Target, a YjbH domain-containing protein from Streptomyces: MYLVHIHLRSPANGEALTRDIAAVVMAAGLEAGLEHVTVHTGGIPCPVIGIYVRAATLRAAEALAKEIWSRASATDRRLSRWVPLRIEVPLLVPPEWLT

Starting design, an 88-residue minibinder: MRLLENLTADDVRELLRETGDPELERLLREAVRAMARAEGVSEEIALEVYANQVPKLREELGEGASIEEVLRHAKERLREIAEWIRSQ

Predicted structure:
């Protein structure tokens, strides 16, 4: 099991990321081995989506998260305005979801 | 470093027994419980997630980093997580 963080930049209009997008992301990854999604709307410095996936390697997990984001953002116009700044496995740091 | 990829919860428990470091075990257990609570995942999933972050840490230290050096840095990071937990 891997956790991949998608770090997002908000659109210029000040739109907030809502927790209901977890269902959109979950649907986009359902057949790709996505098992759980978390959304951290109050993350510092930016919102973070947590992607829990089964994968053979760290590289494969990061690649799956990129593909899942691409599908989700193509399916839902709210997500197409959010720019992924980084999509990566975190490095044993205090998780943003704990704040 | 193939031993540090796609680790299961059972693999991690065996590695912890082989290491024999009570502080590492305690710190990891504390971090696992905090993630499981905050993220709504099982402790087994959280254990696997944390263990499978070690390959990324090794990449940052360099491919020549010994397993002892990698574990030492991982333990330092887990102490920071423990401090953060206590400050909440």
């Amino acid at each position: 099991m891997y956790l991949v963080h998608i770090h997002l930049r908000s659109p210029a209009n000040g739109e907030a990321l809502t927790r209901d997008i977890a269902a959109v992301v979950m649907a986009a990854g359902l057949e790709a081995g996505l098992e759980h999604v978390t959304v951290h709307t109050g993350g510092i410095p930016c919102p973070v989506i947590g992607i829990y996936v089964r994968a053979a390697t760290l590289r494969a997990a990061e690649a799956l998260a990129k593909e899942i984001w691409s599908r989700a953002s193509a399916t839902d116009r709210r997500l197409s305005r959010w720019v992924p700044l980084r999509i990566e496995v975190p490095l044993l740091v205090p998780p943003e979801w704990l704040t | 470093m193939r031993l540090l990829e796609n680790l299961t919860a059972d693999d991690v428990r065996e590695l912890l027994r082989e290491t024999g470091d009570p502080e590492l075990e305690r710190l990891l257990r504390e971090a696992v419980r905090a993630m499981a609570r905050a993220e709504g995942v099982s402790e087994e999933i959280a254990l696997e997630v944390y263990a499978n972050q070690v390959p990324k840490l090794r990449e940052e230290l360099g491919e020549g980093a010994s397993i002892e050096e990698v574990l030492r840095h991982a333990k330092e990071r887990l102490r920071e997580i423990a401090e953060w937990i206590r400050s909440q």

The starting design sits on three helices. Its Glu39, in helix 2, hydrogen-bonds to the target's strands. Helix 3 runs across the target's N-terminus, and helices 3 and 4 share the target's greasy C-terminal loop, Val89 to Thr99. All structures and binding outcomes here are computed predictions, with no assay behind them.

## Design 1

In E48Q/A74R/R77P, Glu48 gives up a salt bridge to target Arg54, Ala74 grazes target Leu92, and Arg77 hydrogen-bonds to the target's Leu91 backbone. With these edits, predicted recognition deteriorates. Arg74 finds the target's Leu92 backbone, but Pro77 makes no lasting contact and may distort helix 4.

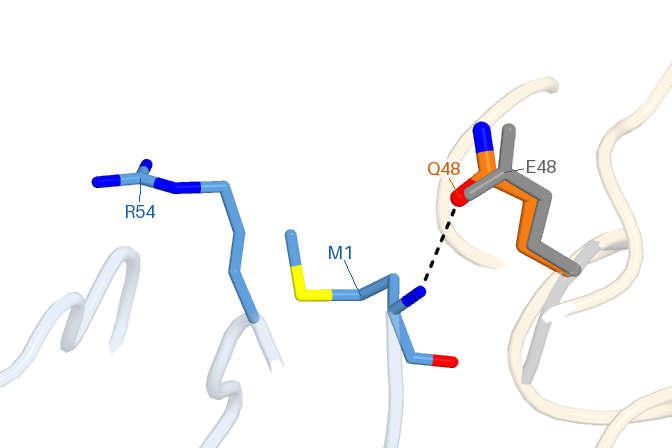
E48Q beside target Met1 and Arg54, with the old side chain gray, the new orange and target residues blue. In every panel, a dashed line is a polar contact in that particular model; only those that persist from model to model count as bonds in the text.

## Design 2

E39D/V49F/N52A alters three well-connected residues: Glu39 hydrogen-bonds to target Thr38, His40, Tyr52 and Trp97, Val49 rests on target Met1, Leu3 and Tyr52, and Asn52 bonds to that Met1's backbone. The set is expected to lower affinity sharply. No reliable pose emerges; aspartate may fall short, phenylalanine may crowd, and alanine's side chain cannot hydrogen-bond.

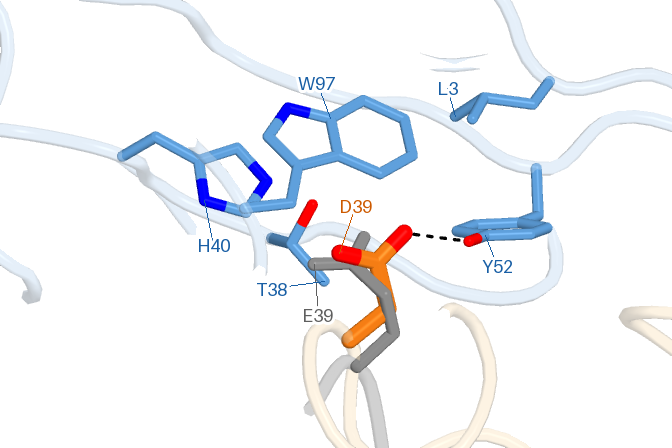
E39D with target Thr38, His40, Tyr52 and Trp97.

## Design 3

N6L/Q53R/K56H replaces Asn6 and Gln53, hydrogen-bonded to target Tyr2 and Leu92 respectively, and Lys56, paired with target Glu62. The modelled interaction is far weaker than the running best's. Arg53 bonds to target Pro90 instead, and the shorter His56 loses the salt bridge, which may contribute.

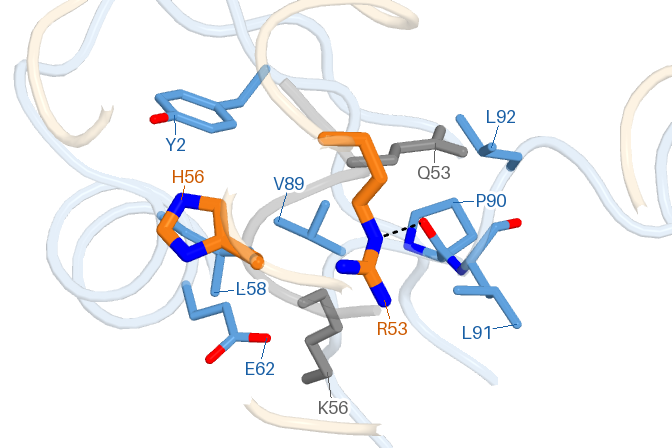
Q53R and K56H with target Leu58, Glu62 and Val89 to Leu92.

## Design 4

Y50L/I81R/Q88F changes Tyr50, on target Leu92; Ile81, on target Leu92 to Pro94; and the marginal Gln88. This hurts predicted binding. Leu50 and Phe88 add contacts, but Arg81 keeps only target Val93, and its charge probably suits this nonpolar loop poorly.

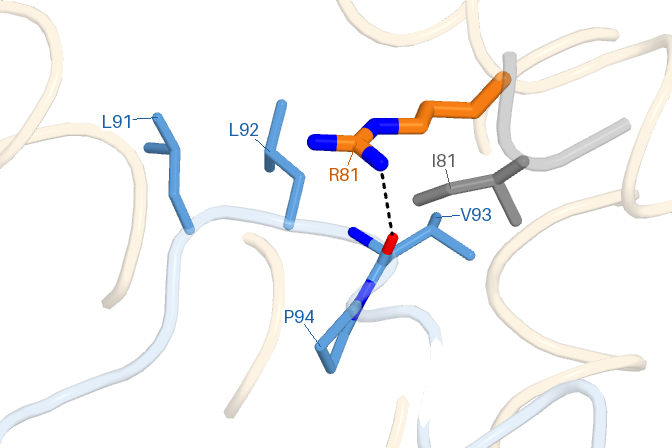
I81R with target Leu91 to Pro94.

## Design 5

L7Y/E44R/E80L edits the periphery: Leu7 and Glu44 have no lasting contacts, and Glu80 brushes target Pro94. Predicted recognition improves, and this becomes the running best. Tyr7 just reaches target Met1, while Leu80 still only brushes the proline. The contacts do not explain the gain, though shedding two negative charges might help.

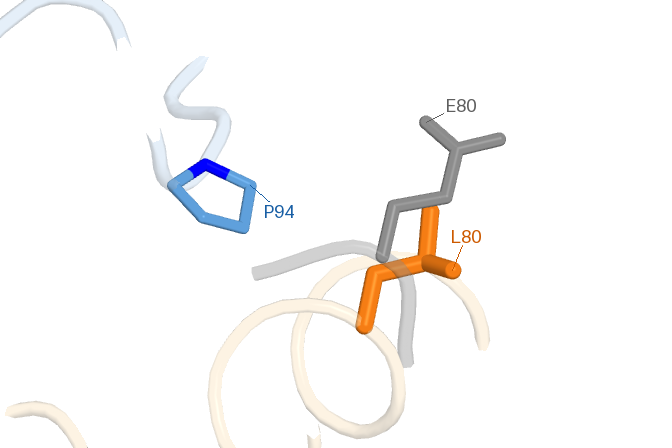
E80L beside target Pro94.

## Design 6

E48W/Y50L/E59Q replaces Glu48, on target Met1; Tyr50, on target Leu92; and Glu59, paired with target Arg59. Affinity is expected to drop steeply. The model finds no convincing placement, so tryptophan's bulk and the lost charges are only suspects.

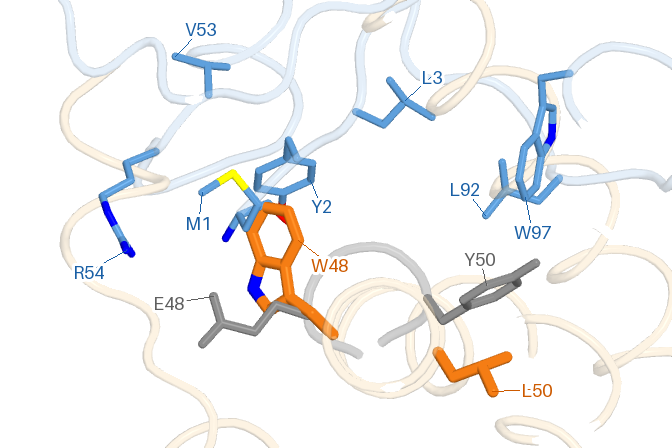
E48W and Y50L laid onto the running best's pose, near target Met1, Arg54 and Leu92.

## Design 7

M35R/E39P/P55D changes Met35, on target Leu92 and Trp97; the hydrogen-bonding Glu39; and Pro55, on target Tyr2. The computed interaction is weaker. Arg35 gains several hydrogen bonds and a salt bridge to target Glu96, but Pro39 keeps only a backbone bond to target His36. Losing the glutamate's network plausibly outweighs those gains.

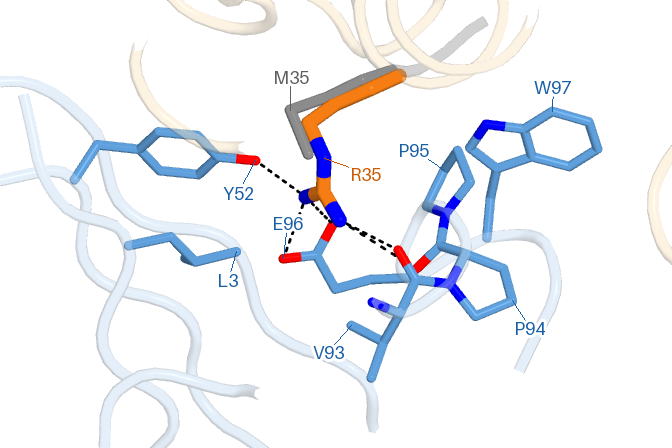
M35R with target Tyr52 and Val93 to Trp97.

## Design 8

V49I/N52F/L80K enlarges Val49 and Asn52, both against target Met1, and puts a charge near target Pro94. Predicted binding suffers badly, with no dependable pose. Space at the target's N-terminus may be tight, and phenylalanine cannot replace asparagine's hydrogen bond.

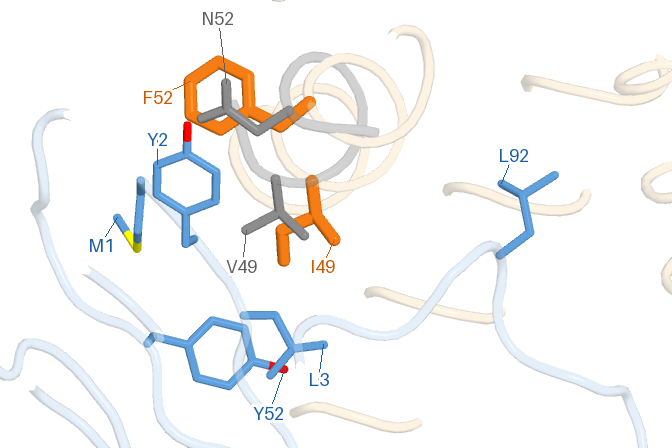
V49I and N52F with target Met1, Tyr2, Leu3 and Tyr52.

## Design 9

N6V/E39L/L57F replaces Asn6, on target Ala56; Glu39, on the target's strands; and Leu57, on target Leu91. Recognition is predicted to deteriorate. Val6 and Phe57 keep their partners, but Leu39 forfeits the bonds to target Thr38, His40 and Tyr52, a site that apparently wants an acceptor.

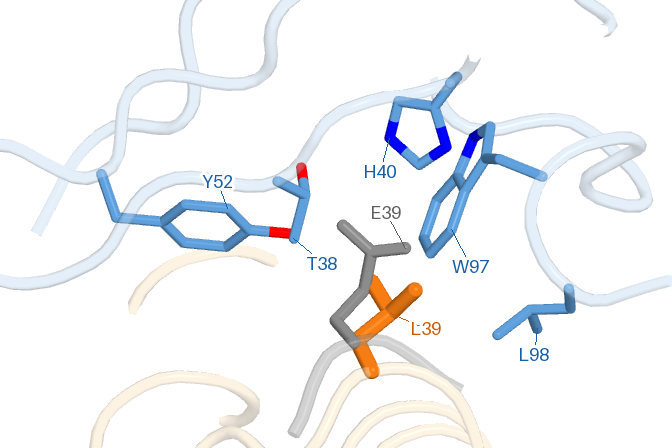
E39L with target Thr38, His40, Tyr52 and Trp97.

## Design 10

In A38S/E60V/R77I, Ala38 starts without a lasting contact, while Glu60 and Arg77 both lean on target Leu91. The edits are expected to raise affinity and are carried forward as the new running best. Ser38 and Val60 stay clear of the target, but Ile77 covers its Leu91 and Val93. Matching a nonpolar side chain to a nonpolar loop is a plausible cause, though not isolated.

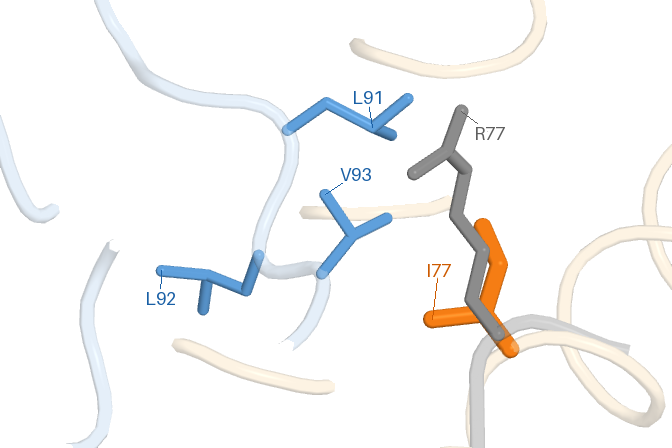
R77I with target Leu91, Leu92 and Val93.

## Design 11

Y7K/E59A/I81V changes Tyr7, skimming target Met1; Glu59, now on target Leu58; and Ile81, on target Pro94 and Leu98. The modelled interaction is weaker. Ala59 loses its contact and Val81 retains only the proline, suggesting that both are too short.

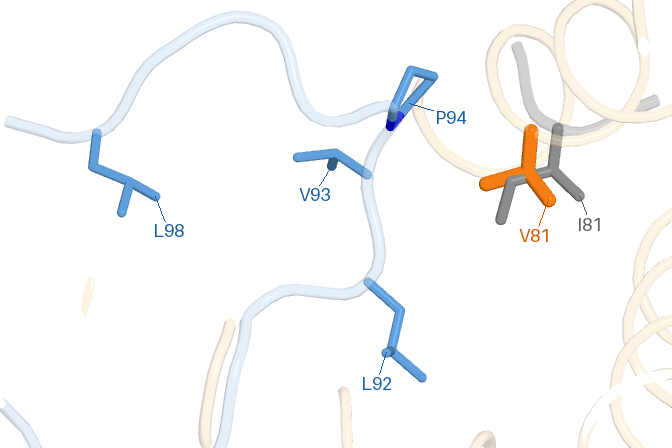
I81V with target Pro94 and Leu98.

## Design 12

T19V/A51G/L80P alters Thr19 and Ala51, both off the interface, and Leu80, now resting on target Pro94. This neither helps nor hurts predicted binding appreciably, so the running best stands. Pro80 keeps that contact, which may explain the tolerance.

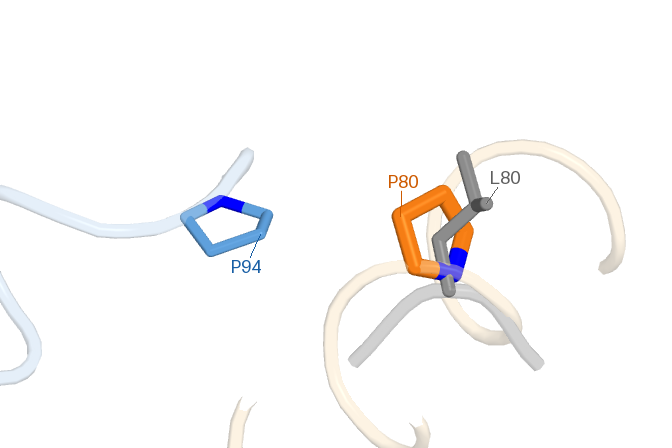
L80P beside target Pro94.

## Design 13

N6Y/E48Y/N52Y puts tyrosines in place of Asn6, on target Tyr2 and Ala56, and of Glu48 and Asn52, both at target Met1. Predicted recognition deteriorates greatly. Tyr6 turns to target Arg54, and the binder's Tyr52 packs without the old hydrogen bond. Three rings probably crowd this corner.

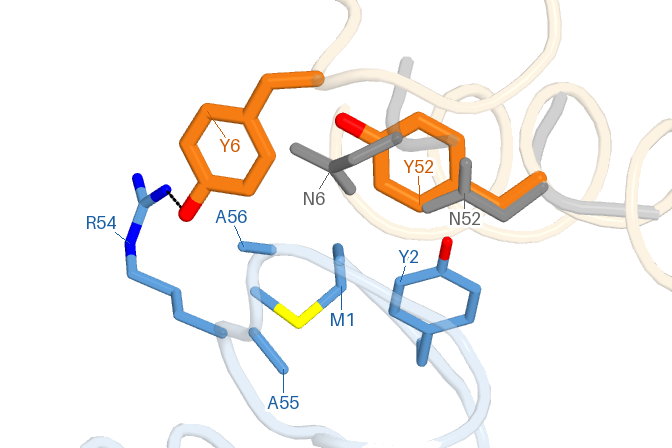
N6Y and N52Y with target Met1, Tyr2, Arg54 and Ala56.

## Design 14

A51G/V60E/I77L changes the non-contacting Ala51 and Val60, plus Ile77, on target Leu91 and Val93. Affinity is expected to stay about level, and the edits are not kept. Leu77 holds only the target's Leu91, which seems sufficient. The harmless return of Glu60 suggests that E60V contributed little earlier.

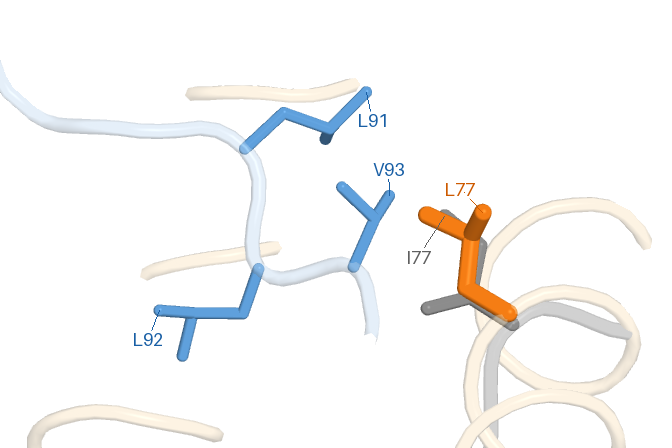
I77L with target Leu91, Leu92 and Val93.

## Design 15

E5L/N6W/L57W replaces Glu5 and Asn6, which meet target Tyr2, Ala56 and Thr57, and Leu57, on target Leu91. The computed interaction is much weaker. Trp6 keeps its partners, but Leu5 leaves target Thr57, Trp57 hardly reaches target Leu91, and Ile77 loses it. The large rings may disrupt neighbouring packing.

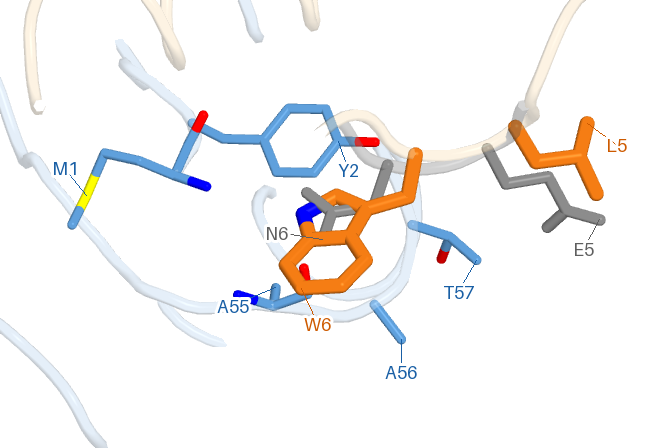
N6W and E5L with target Tyr2, Ala56 and Thr57.

## Design 16

E5A/Q53R/E59I changes Glu5, on target Thr57; Gln53, bonded to the target's Pro90 and Leu92 backbone; and Glu59, on target Leu58. This hurts predicted binding. Ala5 loses the threonine, and Arg53 trades two backbone partners for target Leu91 alone. Glutamine's amide, both donor and acceptor, probably fits this backbone better.

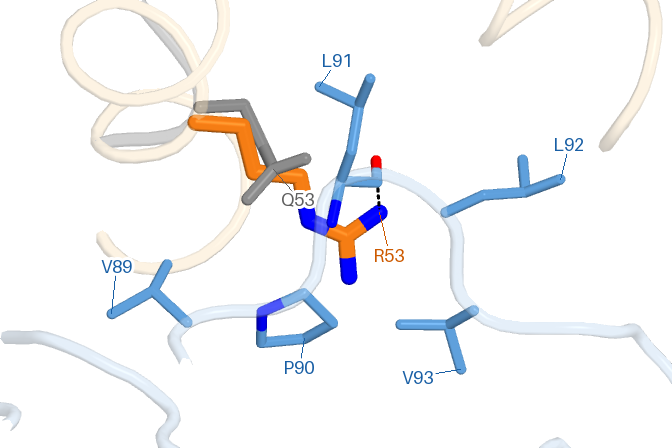
Q53R with target Val89 to Val93.

## Design 17

Q53H/I77M/I81M replaces Gln53 and the two isoleucines on the target's C-terminal loop. Predicted recognition deteriorates. Met77 keeps its partners and Met81 gains some, but His53 loses the bond to target Pro90. That loss, or methionine's flexibility, may outweigh the wider contact.

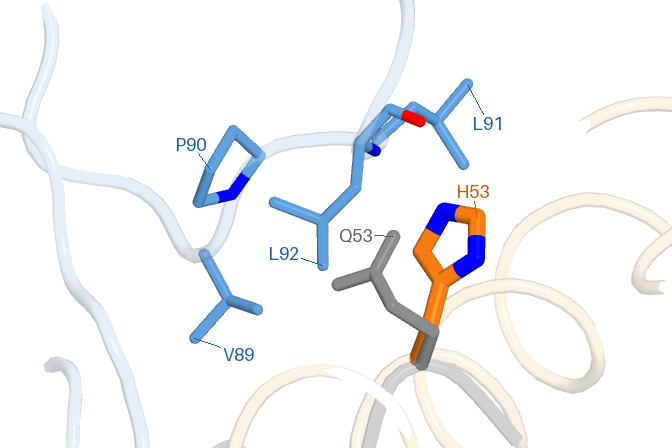
Q53H with target Val89 to Leu92.

## Design 18

N52K/E59N/L80F changes Asn52, bonded to target Met1; Glu59, on target Leu58; and Leu80, on target Pro94. Affinity is expected to fall sharply. Phe80 stays in contact, but Asn59 nearly lets go, Lys52 lacks the hydrogen bond, and Asn6 loses its packing. Asn52 may help hold this whole corner together.

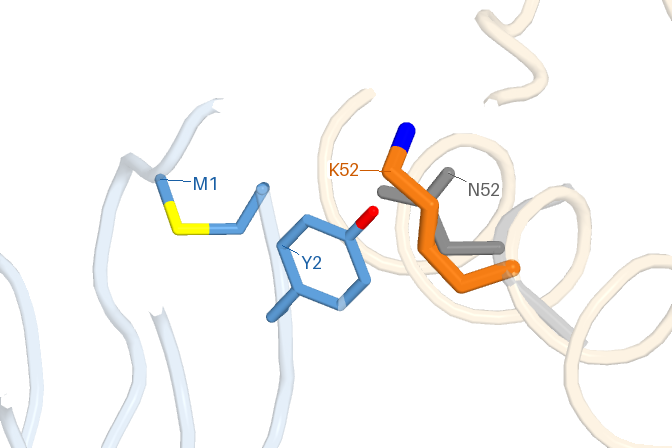
N52K with target Met1 and Tyr2.

## Design 19

E48V/V49P/E59D replaces Glu48 and Val49, both on target Met1, and Glu59, on target Leu58. The modelled interaction is weaker. Val48 gains contacts and Asp59 pairs with target Arg59, but the binder shifts and Glu39 loses its bonds to target His36 and Thr38. Proline may be distorting helix 3.

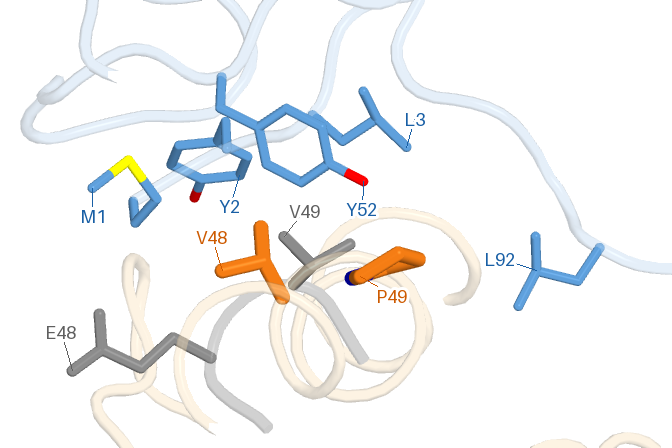
V49P and E48V with target Met1, Tyr2, Leu3 and Tyr52.

## What the target asks for

The overall best is design 10, carrying L7Y/A38S/E44R/E60V/R77I/E80L. It is predicted to bind far better than the start, with a confidently modelled interface.

Final sequence: MRLLENYTADDVRELLRETGDPELERLLREAVRAMARSEGVSERIALEVYANQVPKLREVLGEGASIEEVLRHAKEILRLIAEWIRSQ

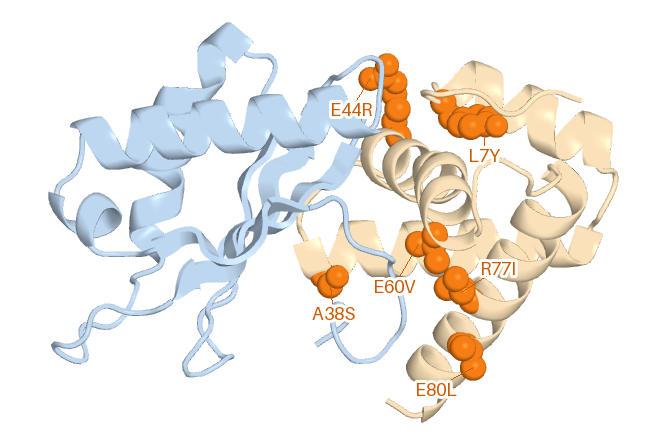
The final complex, target pale blue and binder pale orange, with side chains that differ from the start as orange spheres.

Because edits always come in threes, lessons about single positions remain inferences. The predictions favor keeping three polar anchors on the binder: Glu39 for target Thr38 and Tyr52, Asn52 for the target's Met1 backbone, and Gln53 for its Pro90 and Leu92 backbone. Every design replacing one fares worse, and far worse whenever Asn52 goes.

Around these, they favor a compact Val49 against target Met1, Leu3 and Tyr52, and retaining the binder's Asn6, Glu48, Lys56 and Glu59. Along the target's C-terminal loop they favor nonpolar residues on helix 4: isoleucine or leucine at 77 and isoleucine at 81, alongside the untested Trp84. Binder positions 19, 51, 60 and 80 allow some latitude.

They disfavor new aromatic rings crowding the target's N-terminus, proline at binder positions 39, 49 or 77, and trading an established hydrogen bond for extra contact.